# Fitting an antibody Fv to the PDZ domain of yeast GRASP65 homolog 1

The surface covered by this antibody Fv is a patch of strands and loops that mixes aromatic, aliphatic and charged side chains. It belongs to the GRASP-type PDZ domain of GRASP65 homolog protein 1 from Saccharomyces cerevisiae.

Target sequence: SGLRIVWVDEMQFQLQSFFDYIVGFNDDPVPVVSNQHGFSYPDYRRITSIFNEHCGRTLKVNIWSAKGGTFRDEYISIISKESDDLDDVSLNHDERRPSSGEAHQFQALGFKVQWTPL

Starting Fv: VH: QVQLVQSGAEVKKPGASVKVSCKASGYSFNKNVINWVRQAPGQGLEWMGWILPGFDFKNYAQKVQGRVTMTADTSTSTAYMDLRSLRSDDTAVYYCARDDGDLGGITFDVWGQGTTVTVSS VL: DIVMTQTPLSLSVTPGQPASISCKSSQSLEDYDGDIYLYWYLQKPGQPPQLLIYKGSNRASGVPDRFSGSGSGTDFTLKISRVEAEDVGIYYCMQSFSGQPTFGQGTKVEIK

In silico complex, binder last:
Amino acid sequence: SGLRIVWVDEMQFQLQSFFDYIVGFNDDPVPVVSNQHGFSYPDYRRITSIFNEHCGRTLKVNIWSAKGGTFRDEYISIISKESDDLDDVSLNHDERRPSSGEAHQFQALGFKVQWTPL
Amino acid sequence: QVQLVQSGAEVKKPGASVKVSCKASGYSFNKNVINWVRQAPGQGLEWMGWILPGFDFKNYAQKVQGRVTMTADTSTSTAYMDLRSLRSDDTAVYYCARDDGDLGGITFDVWGQGTTVTVSS
Amino acid sequence: DIVMTQTPLSLSVTPGQPASISCKSSQSLEDYDGDIYLYWYLQKPGQPPQLLIYKGSNRASGVPDRFSGSGSGTDFTLKISRVEAEDVGIYYCMQSFSGQPTFGQGTKVEIK
Repeated sequence: SGLRIVWVDEMQFQLQSFFDYIVGFNDDPVPVVSNQHGFSYPDYRRITSIFNEHCGRTLKVNIWSAKGGTFRDEYISIISKESDDLDDVSLNHDERRPSSGEAHQFQALGFKVQWTPL
Repeated sequence: QVQLVQSGAEVKKPGASVKVSCKASGYSFNKNVINWVRQAPGQGLEWMGWILPGFDFKNYAQKVQGRVTMTADTSTSTAYMDLRSLRSDDTAVYYCARDDGDLGGITFDVWGQGTTVTVSS
Repeated sequence: DIVMTQTPLSLSVTPGQPASISCKSSQSLEDYDGDIYLYWYLQKPGQPPQLLIYKGSNRASGVPDRFSGSGSGTDFTLKISRVEAEDVGIYYCMQSFSGQPTFGQGTKVEIK
């Protein structure tokens, strides 16, 4: 599974929806939490914290593109804080096989992601 | 210089598992994808999957999904391919191959020497 | 899965003569930016494969200029302008467009 970009605001020209996957931040893997069956899901509270810690600066985002299997780094300016009051509808993850999560929007940054099986 | 060195030949019985190693040197192991490709005797090439080591990000071929696990140890710059529930048609030479990120995509620009895995009763 | 079909499967060439290998894909390997996700490899006897051509037409480092790749869409060609003894082996095309790479069947090139 990977953290797929599923929508971008027109101002986020560095990202391509449905092709780009976020694989890490500042060369560290996307933070994940595991369910009781060993499947991992994104830790959106930690990801939001990473974005907010970089407010007023740029964040290195490590990207993999399904278009040709390319890897690149994008440096994204963090100009406003994201909300950290998240609805955690996925707290009781009981999946016994990989599955897509619900899409998550980063409103200040203007894109949505979805945990997606490859 | 970029180099991939693989573990030695293996002989296994049906139902067993095999774990092949691929030690990388001469480049940034964490940021370059390692692919696994196999070749059955007298046959062509078959891609099995890849791993991006620094991020534990991986993609498997549909044919081997559920039987393969690809891992990497960044402290030793070594990639591993574990193939379970072996069958006689898994007999092949298994290669690791790197992608050169500067060439944009899955390039297989450097290959290991190959590891022969024989599955027989 | 994208099916890659090579022709011919075997080719016997007089030294110094040209050779041409066709590779056809079951769907276009060209994205809307014009990038081509088609690659050529040579596997010499007893050796692992080696990259010859990437992104349709670009020669890999150290590959002689007698090798050239061309084509677009679903039809691709590898040409060897003057075949030499060291060019003997099996040539494979491969696509990476889908994120699930697949290879052609291979074309064996021999010297007469």

All structures and binding changes here are computed, and none has been checked by experiment. Binder residues carry H: (heavy chain) or L: (light chain), while target residues have no prefix. Numbering is sequential along each chain. Each variant is made from and compared with the parent sequence, the best design so far.

## 1. H:W50Y

Q: What happens when H:W50Y exchanges one aromatic residue for another in CDR-H2?

A: Computed binding goes down sharply, and the swap is dropped. H:W50 rests against W64, whereas the tyrosine variant cannot be placed reliably on the target. Tryptophan's broader ring system may be needed to fill this space.

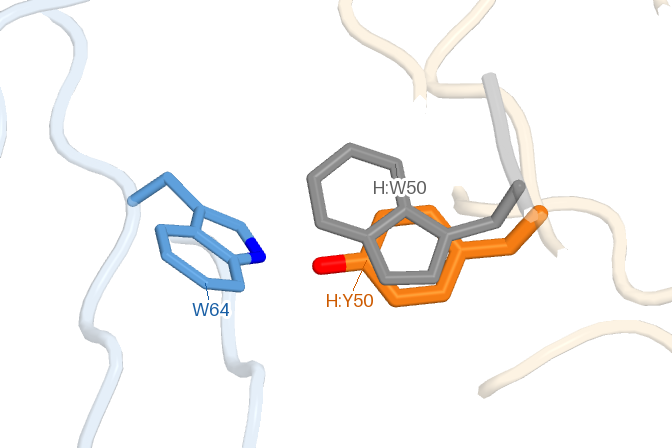
H:W50Y beside W64, with the old side chain gray, the new one orange and the target blue. These views use one predicted model apiece and draw its polar contacts as dashes; some don't hold up in repeat predictions, and the text doesn't count them.

## 2. H:K31V/H:K58V

Q: How does H:K31V/H:K58V, replacing lysines in CDR-H1 and CDR-H2, fare?

A: It brings a large predicted loss and is discarded. In the parent sequence, H:K31 forms salt bridges with D27 and D73, while H:K58 only grazes L118. Losing those bridges is the likelier cause, but the swaps come together and yield no dependable structure.

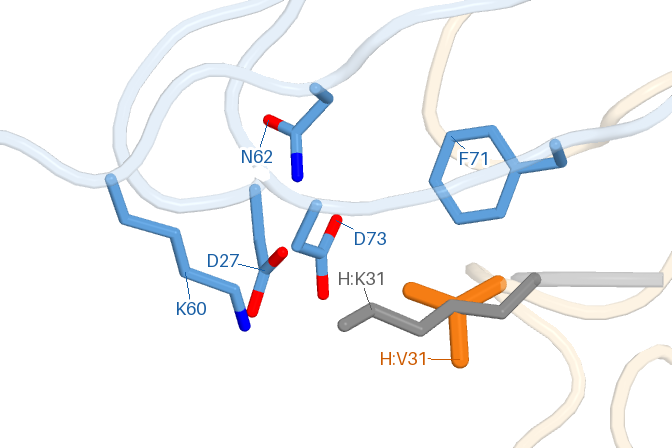
H:K31V with target residues D27, K60 and D73.

## 3. H:K58P/L:Y32S

Q: What does H:K58P/L:Y32S do, with proline in CDR-H2 and serine in CDR-L1?

A: It is predicted to diminish binding, so the parent sequence stays. H:P58 still skims L118, and L:S32 brushes K67 but no longer Q16. Elsewhere, H:F55 loses its packing against D28, H:I106 against G69, and L:D31 against K67. The loops may have shifted, though neither swap can be singled out.

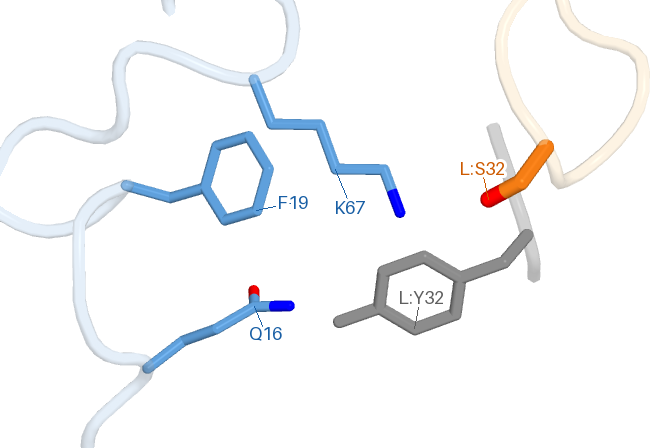
L:Y32S with target residues Q16, F19 and K67.

## 4. H:F55N/H:F57M

Q: What follows when H:F55N/H:F57M replaces both phenylalanines of CDR-H2?

A: Computed binding falls steeply, and the pair is rejected. H:F55 lies across V23, G24, D27, D28, N62 and F71, and H:F57 covers Y21, V23, W64 and L118. The variant's placement is uncertain, but a small amide and a flexible thioether probably cannot together cover the surface that the flat rings do.

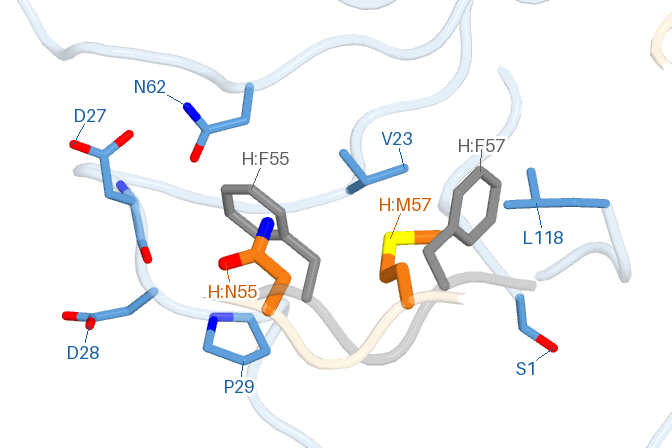
H:F55N/H:F57M with target residues including V23, D27, N62 and L118.

## 5. H:I106V/L:Y32S

Q: How does H:I106V/L:Y32S compare, shortening side chains in CDR-H3 and CDR-L1?

A: Predicted binding is about level, and the parent sequence stands. Valine sits against G69 just as isoleucine does, and L:S32 makes a hydrogen bond to K67 in place of tyrosine's faint contacts. This serine is therefore tolerated in at least one pairing.

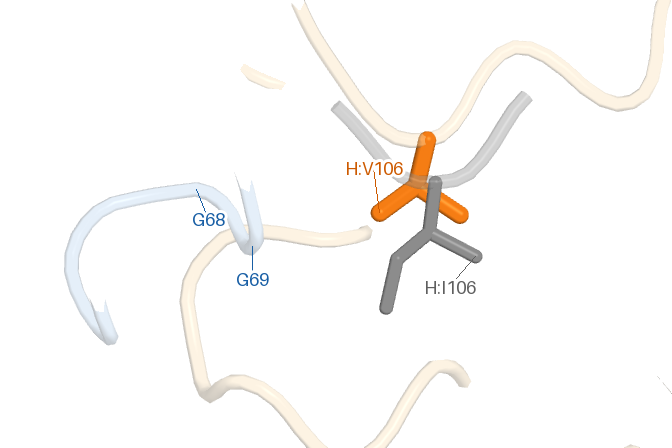
H:I106V beside target residues G68 and G69.

## 6. H:I106K

Q: What if H:I106K puts a positive charge in CDR-H3?

A: Computed binding hardly moves, and the swap is not kept. Lysine gives up the packing on G69 and only brushes W64 and G68. H:G105 gains a backbone hydrogen bond with G68, H:L52 shifts from F71 to V23 and W64, and CDR-L1 loses some packing. These changes may offset one another.

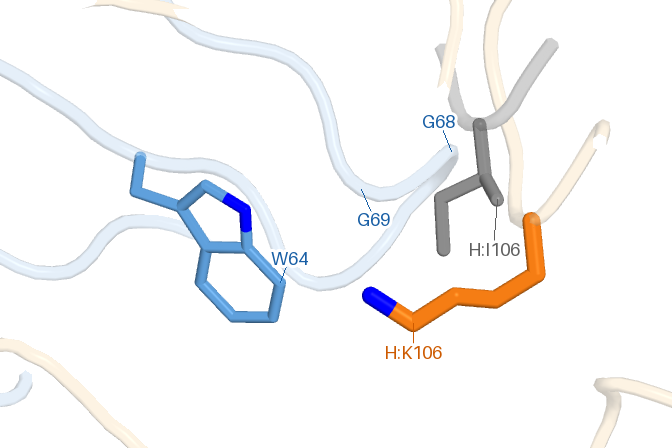
H:I106K with target residues W64, G68 and G69.

## 7. H:G105Q/L:G99L

Q: What comes of H:G105Q/L:G99L, which replaces a glycine in each CDR3?

A: There is a slight predicted gain, and this variant becomes the parent sequence. L:G99 scarcely reaches A66, but leucine settles against both A66 and W64. H:Q105, like the glycine before it, only skims G68 and T70. The added hydrophobic contact is a plausible explanation, although the swaps are not separated.

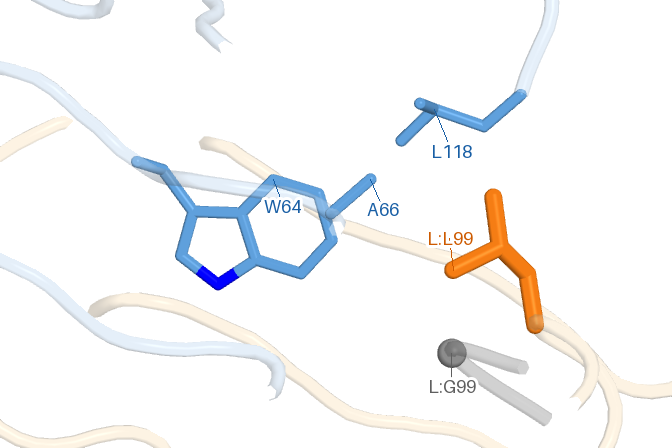
L:G99L with target residues W64, A66 and L118.

## 8. L:L99V

Q: How does shortening that CDR-L3 leucine with L:L99V play out?

A: Predicted binding is essentially unchanged, and leucine stays. Valine also meets W64 and A66, suggesting that either aliphatic side chain suits this spot. Meanwhile, H:Q105 gains a hydrogen bond and packing with T70, and H:I106 loses contacts with G68 and G69.

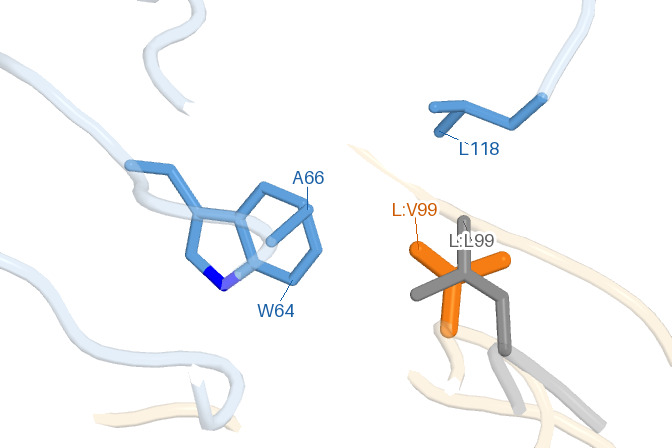
L:L99V with target residues W64, A66 and L118.

## 9. H:W50Y/H:F55V

Q: What is the effect of H:W50Y/H:F55V, which makes two CDR-H2 residues smaller?

A: The predicted loss is large, and neither swap is retained. The original rings lie against W64 and the patch around V23 and F71, and no trustworthy complex emerges with their replacements. H:W50Y alone already gives a large predicted loss, so this variant says little about valine itself.

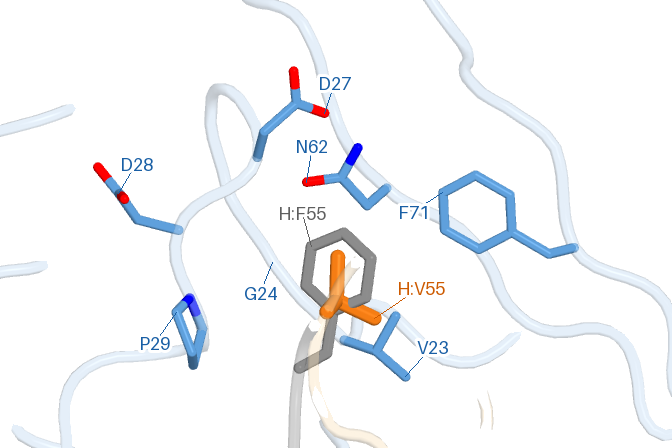
H:F55V with target residues including V23, G24, N62 and F71.

## 10. H:D99N/H:G101S

Q: Where does H:D99N/H:G101S lead, with two neutral polar residues in CDR-H3?

A: Computed binding holds steady, so the parent sequence remains. Neither original residue contacts the target consistently. H:N99 now forms a hydrogen bond to the G69 backbone, H:S101 grazes T70 and F71, and L:Y37 bonds to the K67 backbone. Such bonds may only repay the cost of displacing water.

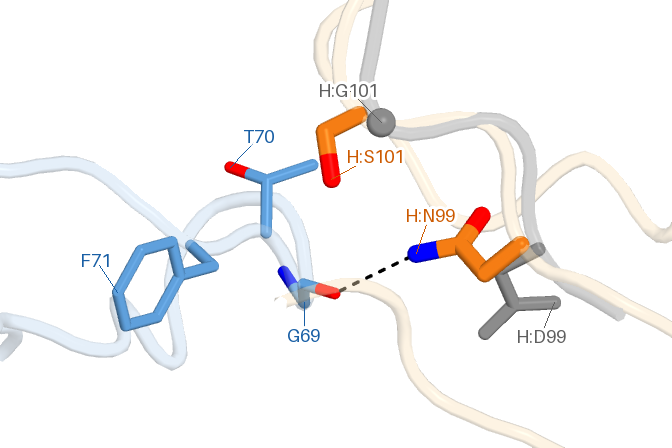
H:D99N/H:G101S with target residues G69, T70 and F71.

## 11. H:V33L/H:K58V

Q: What happens with H:V33L/H:K58V, which lengthens a CDR-H1 side chain and removes a CDR-H2 charge?

A: Computed binding goes up slightly, and both swaps enter the parent sequence. Old and new residues alike make only glancing contact, H:33 with W64 and H:58 with L118, while H:I106 loses its backbone bond to G68 and its packing on G69. The contacts do not explain the gain.

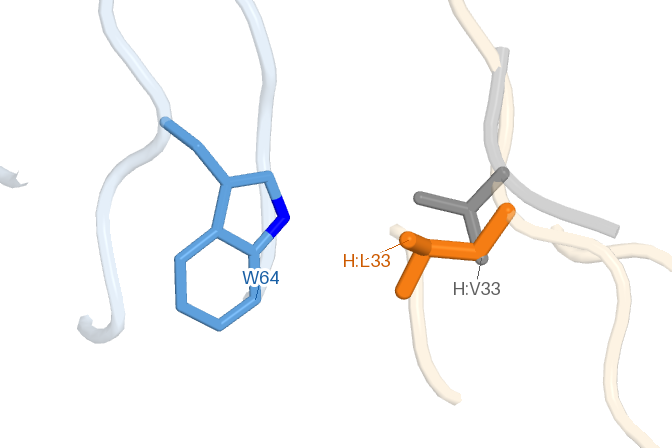
H:V33L beside target residue W64.

## 12. H:S28T

Q: What does the extra methyl group of H:S28T do in CDR-H1?

A: It leaves predicted binding about the same and is not carried forward. Neither serine nor threonine keeps a contact with the target. H:I106 regains G69, H:F55 loses D28, and H:K31 parts from both the attracting D73 and the repelling K60.

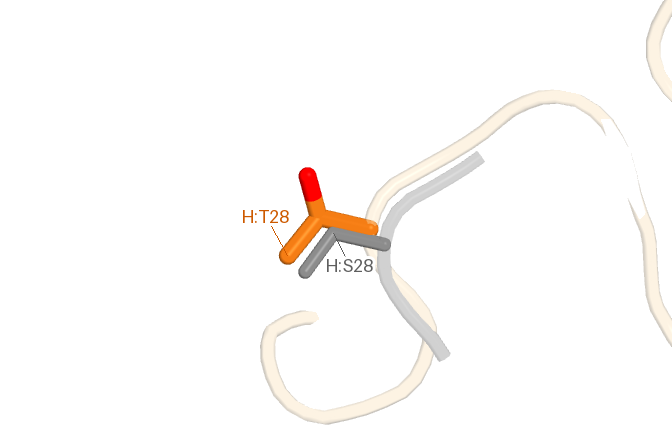
H:S28T, with no target residue near enough to draw.

## 13. H:N59V/H:Q105Y

Q: How does H:N59V/H:Q105Y fare, trading amides in CDR-H2 and CDR-H3 for more hydrophobic groups?

A: Computed binding goes down, and the pair is set aside. In the current parent sequence, H:N59 rests on L118, while H:Q105 hydrogen-bonds to W64, shares a backbone bond with G68 and lies against G69 and T70. Both replacements make only faint contact, and H:F57 also loses L118. Either swap could be responsible.

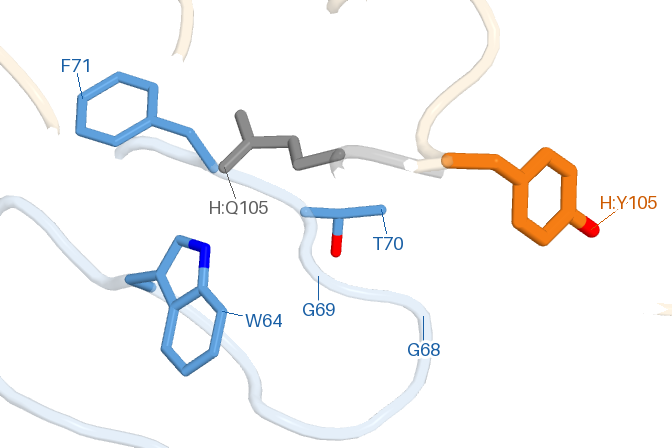
H:Q105Y with target residues including W64, G68, G69 and T70.

## 14. H:V58P/H:Q105G

Q: What if H:V58P/H:Q105G places proline in CDR-H2 and glycine in CDR-H3?

A: No clear change in binding is predicted, and the parent sequence is kept. Proline grazes L118 as valine does. Glycine retains the backbone bond with G68 but loses glutamine's other contacts, and L:L99 slips off W64 while L:Y32 gains packing on K67. Glutamine's side chain thus appears dispensable, at least in this pairing.

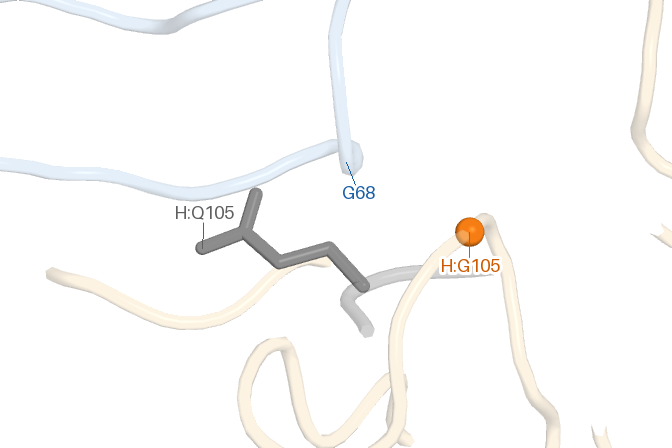
H:Q105G beside target residue G68, with the old binder laid onto the new pose.

## 15. H:L52Y

Q: What results when H:L52Y adds another aromatic ring to CDR-H2?

A: It is predicted to diminish binding greatly, so leucine stays. H:L52 nestles among V23, W64 and F71. Tyrosine may be too long, rigid or polar for that hydrophobic space, though there is no reliable model of the variant to show it.

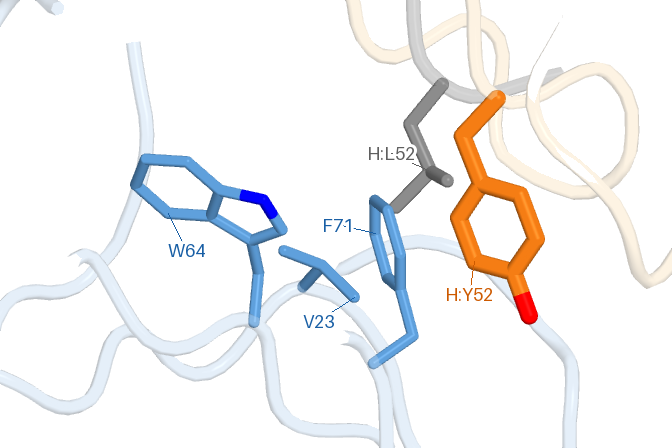
H:L52Y with target residues V23, W64 and F71.

## 16. H:D109Y

Q: How does H:D109Y, replacing an acidic residue near the end of CDR-H3, turn out?

A: It is predicted to boost binding and joins the parent sequence. Neither residue has a lasting contact with the target. Elsewhere, H:D56 now meets P29, H:I106 leans on W64, and L:D31 forms a salt bridge with K67. The effect is presumably indirect, perhaps through the shape of CDR-H3.

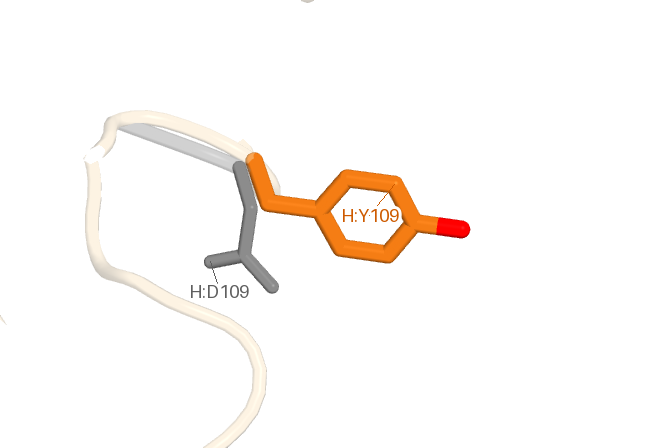
H:D109Y, with no target residue near enough to draw.

## 17. H:Q105I

Q: What does H:Q105I do by placing a branched hydrocarbon in CDR-H3?

A: It gives a predicted loss and is dropped. Glutamine here hydrogen-bonds to W64 and shares a backbone bond with G69. Isoleucine presses against A66, G68 and G69 without either bond, and although new packing appears elsewhere, H:K31 loses its salt bridges. Accommodating the branched side chain may shift the binder unfavorably.

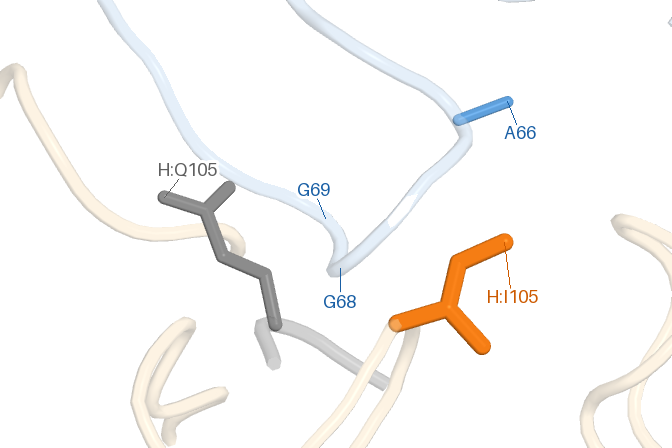
H:Q105I with target residues A66, G68 and G69, the old binder laid onto the new pose.

## 18. H:Q105F

Q: How does an aromatic ring fare at that position, in H:Q105F?

A: Computed binding goes down, and glutamine remains. Phenylalanine contacts W64, G68 and G69 and makes a backbone bond with G68, but lacks the hydrogen bond to W64. H:L52 gains packing on W64, while H:L33 and H:I106 lose theirs and H:D56 leaves P29. Since glycine is tolerated in variant 14, hydrophobic bulk seems a likelier cause than the missing bond alone.

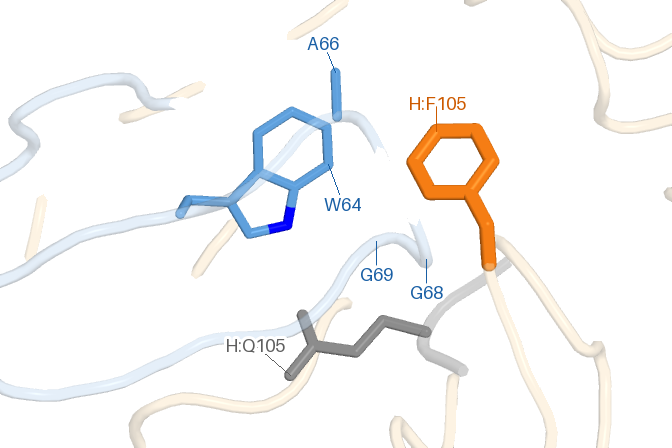
H:Q105F with target residues W64, A66, G68 and G69, the old binder laid onto the new pose.

## The best design

Variant 16 is the best overall. It carries H:V33L/H:K58V/H:G105Q/H:D109Y/L:G99L and shows a large predicted gain over the starting Fv.

Final Fv: VH: QVQLVQSGAEVKKPGASVKVSCKASGYSFNKNLINWVRQAPGQGLEWMGWILPGFDFVNYAQKVQGRVTMTADTSTSTAYMDLRSLRSDDTAVYYCARDDGDLGQITFYVWGQGTTVTVSS VL: DIVMTQTPLSLSVTPGQPASISCKSSQSLEDYDGDIYLYWYLQKPGQPPQLLIYKGSNRASGVPDRFSGSGSGTDFTLKISRVEAEDVGIYYCMQSFSLQPTFGQGTKVEIK

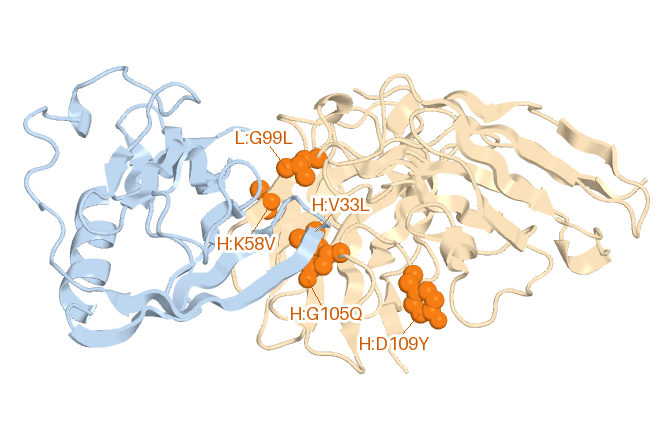
The whole final complex, with the target pale blue, the binder pale orange and the side chains that differ from the start as orange spheres.

## What this target wants from a binder

The predictions favor a closely fitted hydrophobic CDR-H2 over the strand residues Y21, V23, W64 and F71: tryptophan at H:50, leucine at H:52, and phenylalanines at H:55 and H:57, though those two are changed only in paired swaps. Leucine or valine at L:99 extends this cover across W64 and A66.

Around that core, the favored design matches charges, with H:K31 facing D27 and D73, and L:D31 and L:D33 facing K67. Glutamine or glycine suits H:105 beside the G68–G69 backbone, and H:106 accepts isoleucine, valine or lysine. Tyrosine is preferred to aspartate at H:109, despite making no steady contact.

The predictions argue against tyrosine at H:50 or H:52, replacing both CDR-H2 phenylalanines, bulky hydrophobic residues at H:105 and, less certainly, removing the charge at H:31.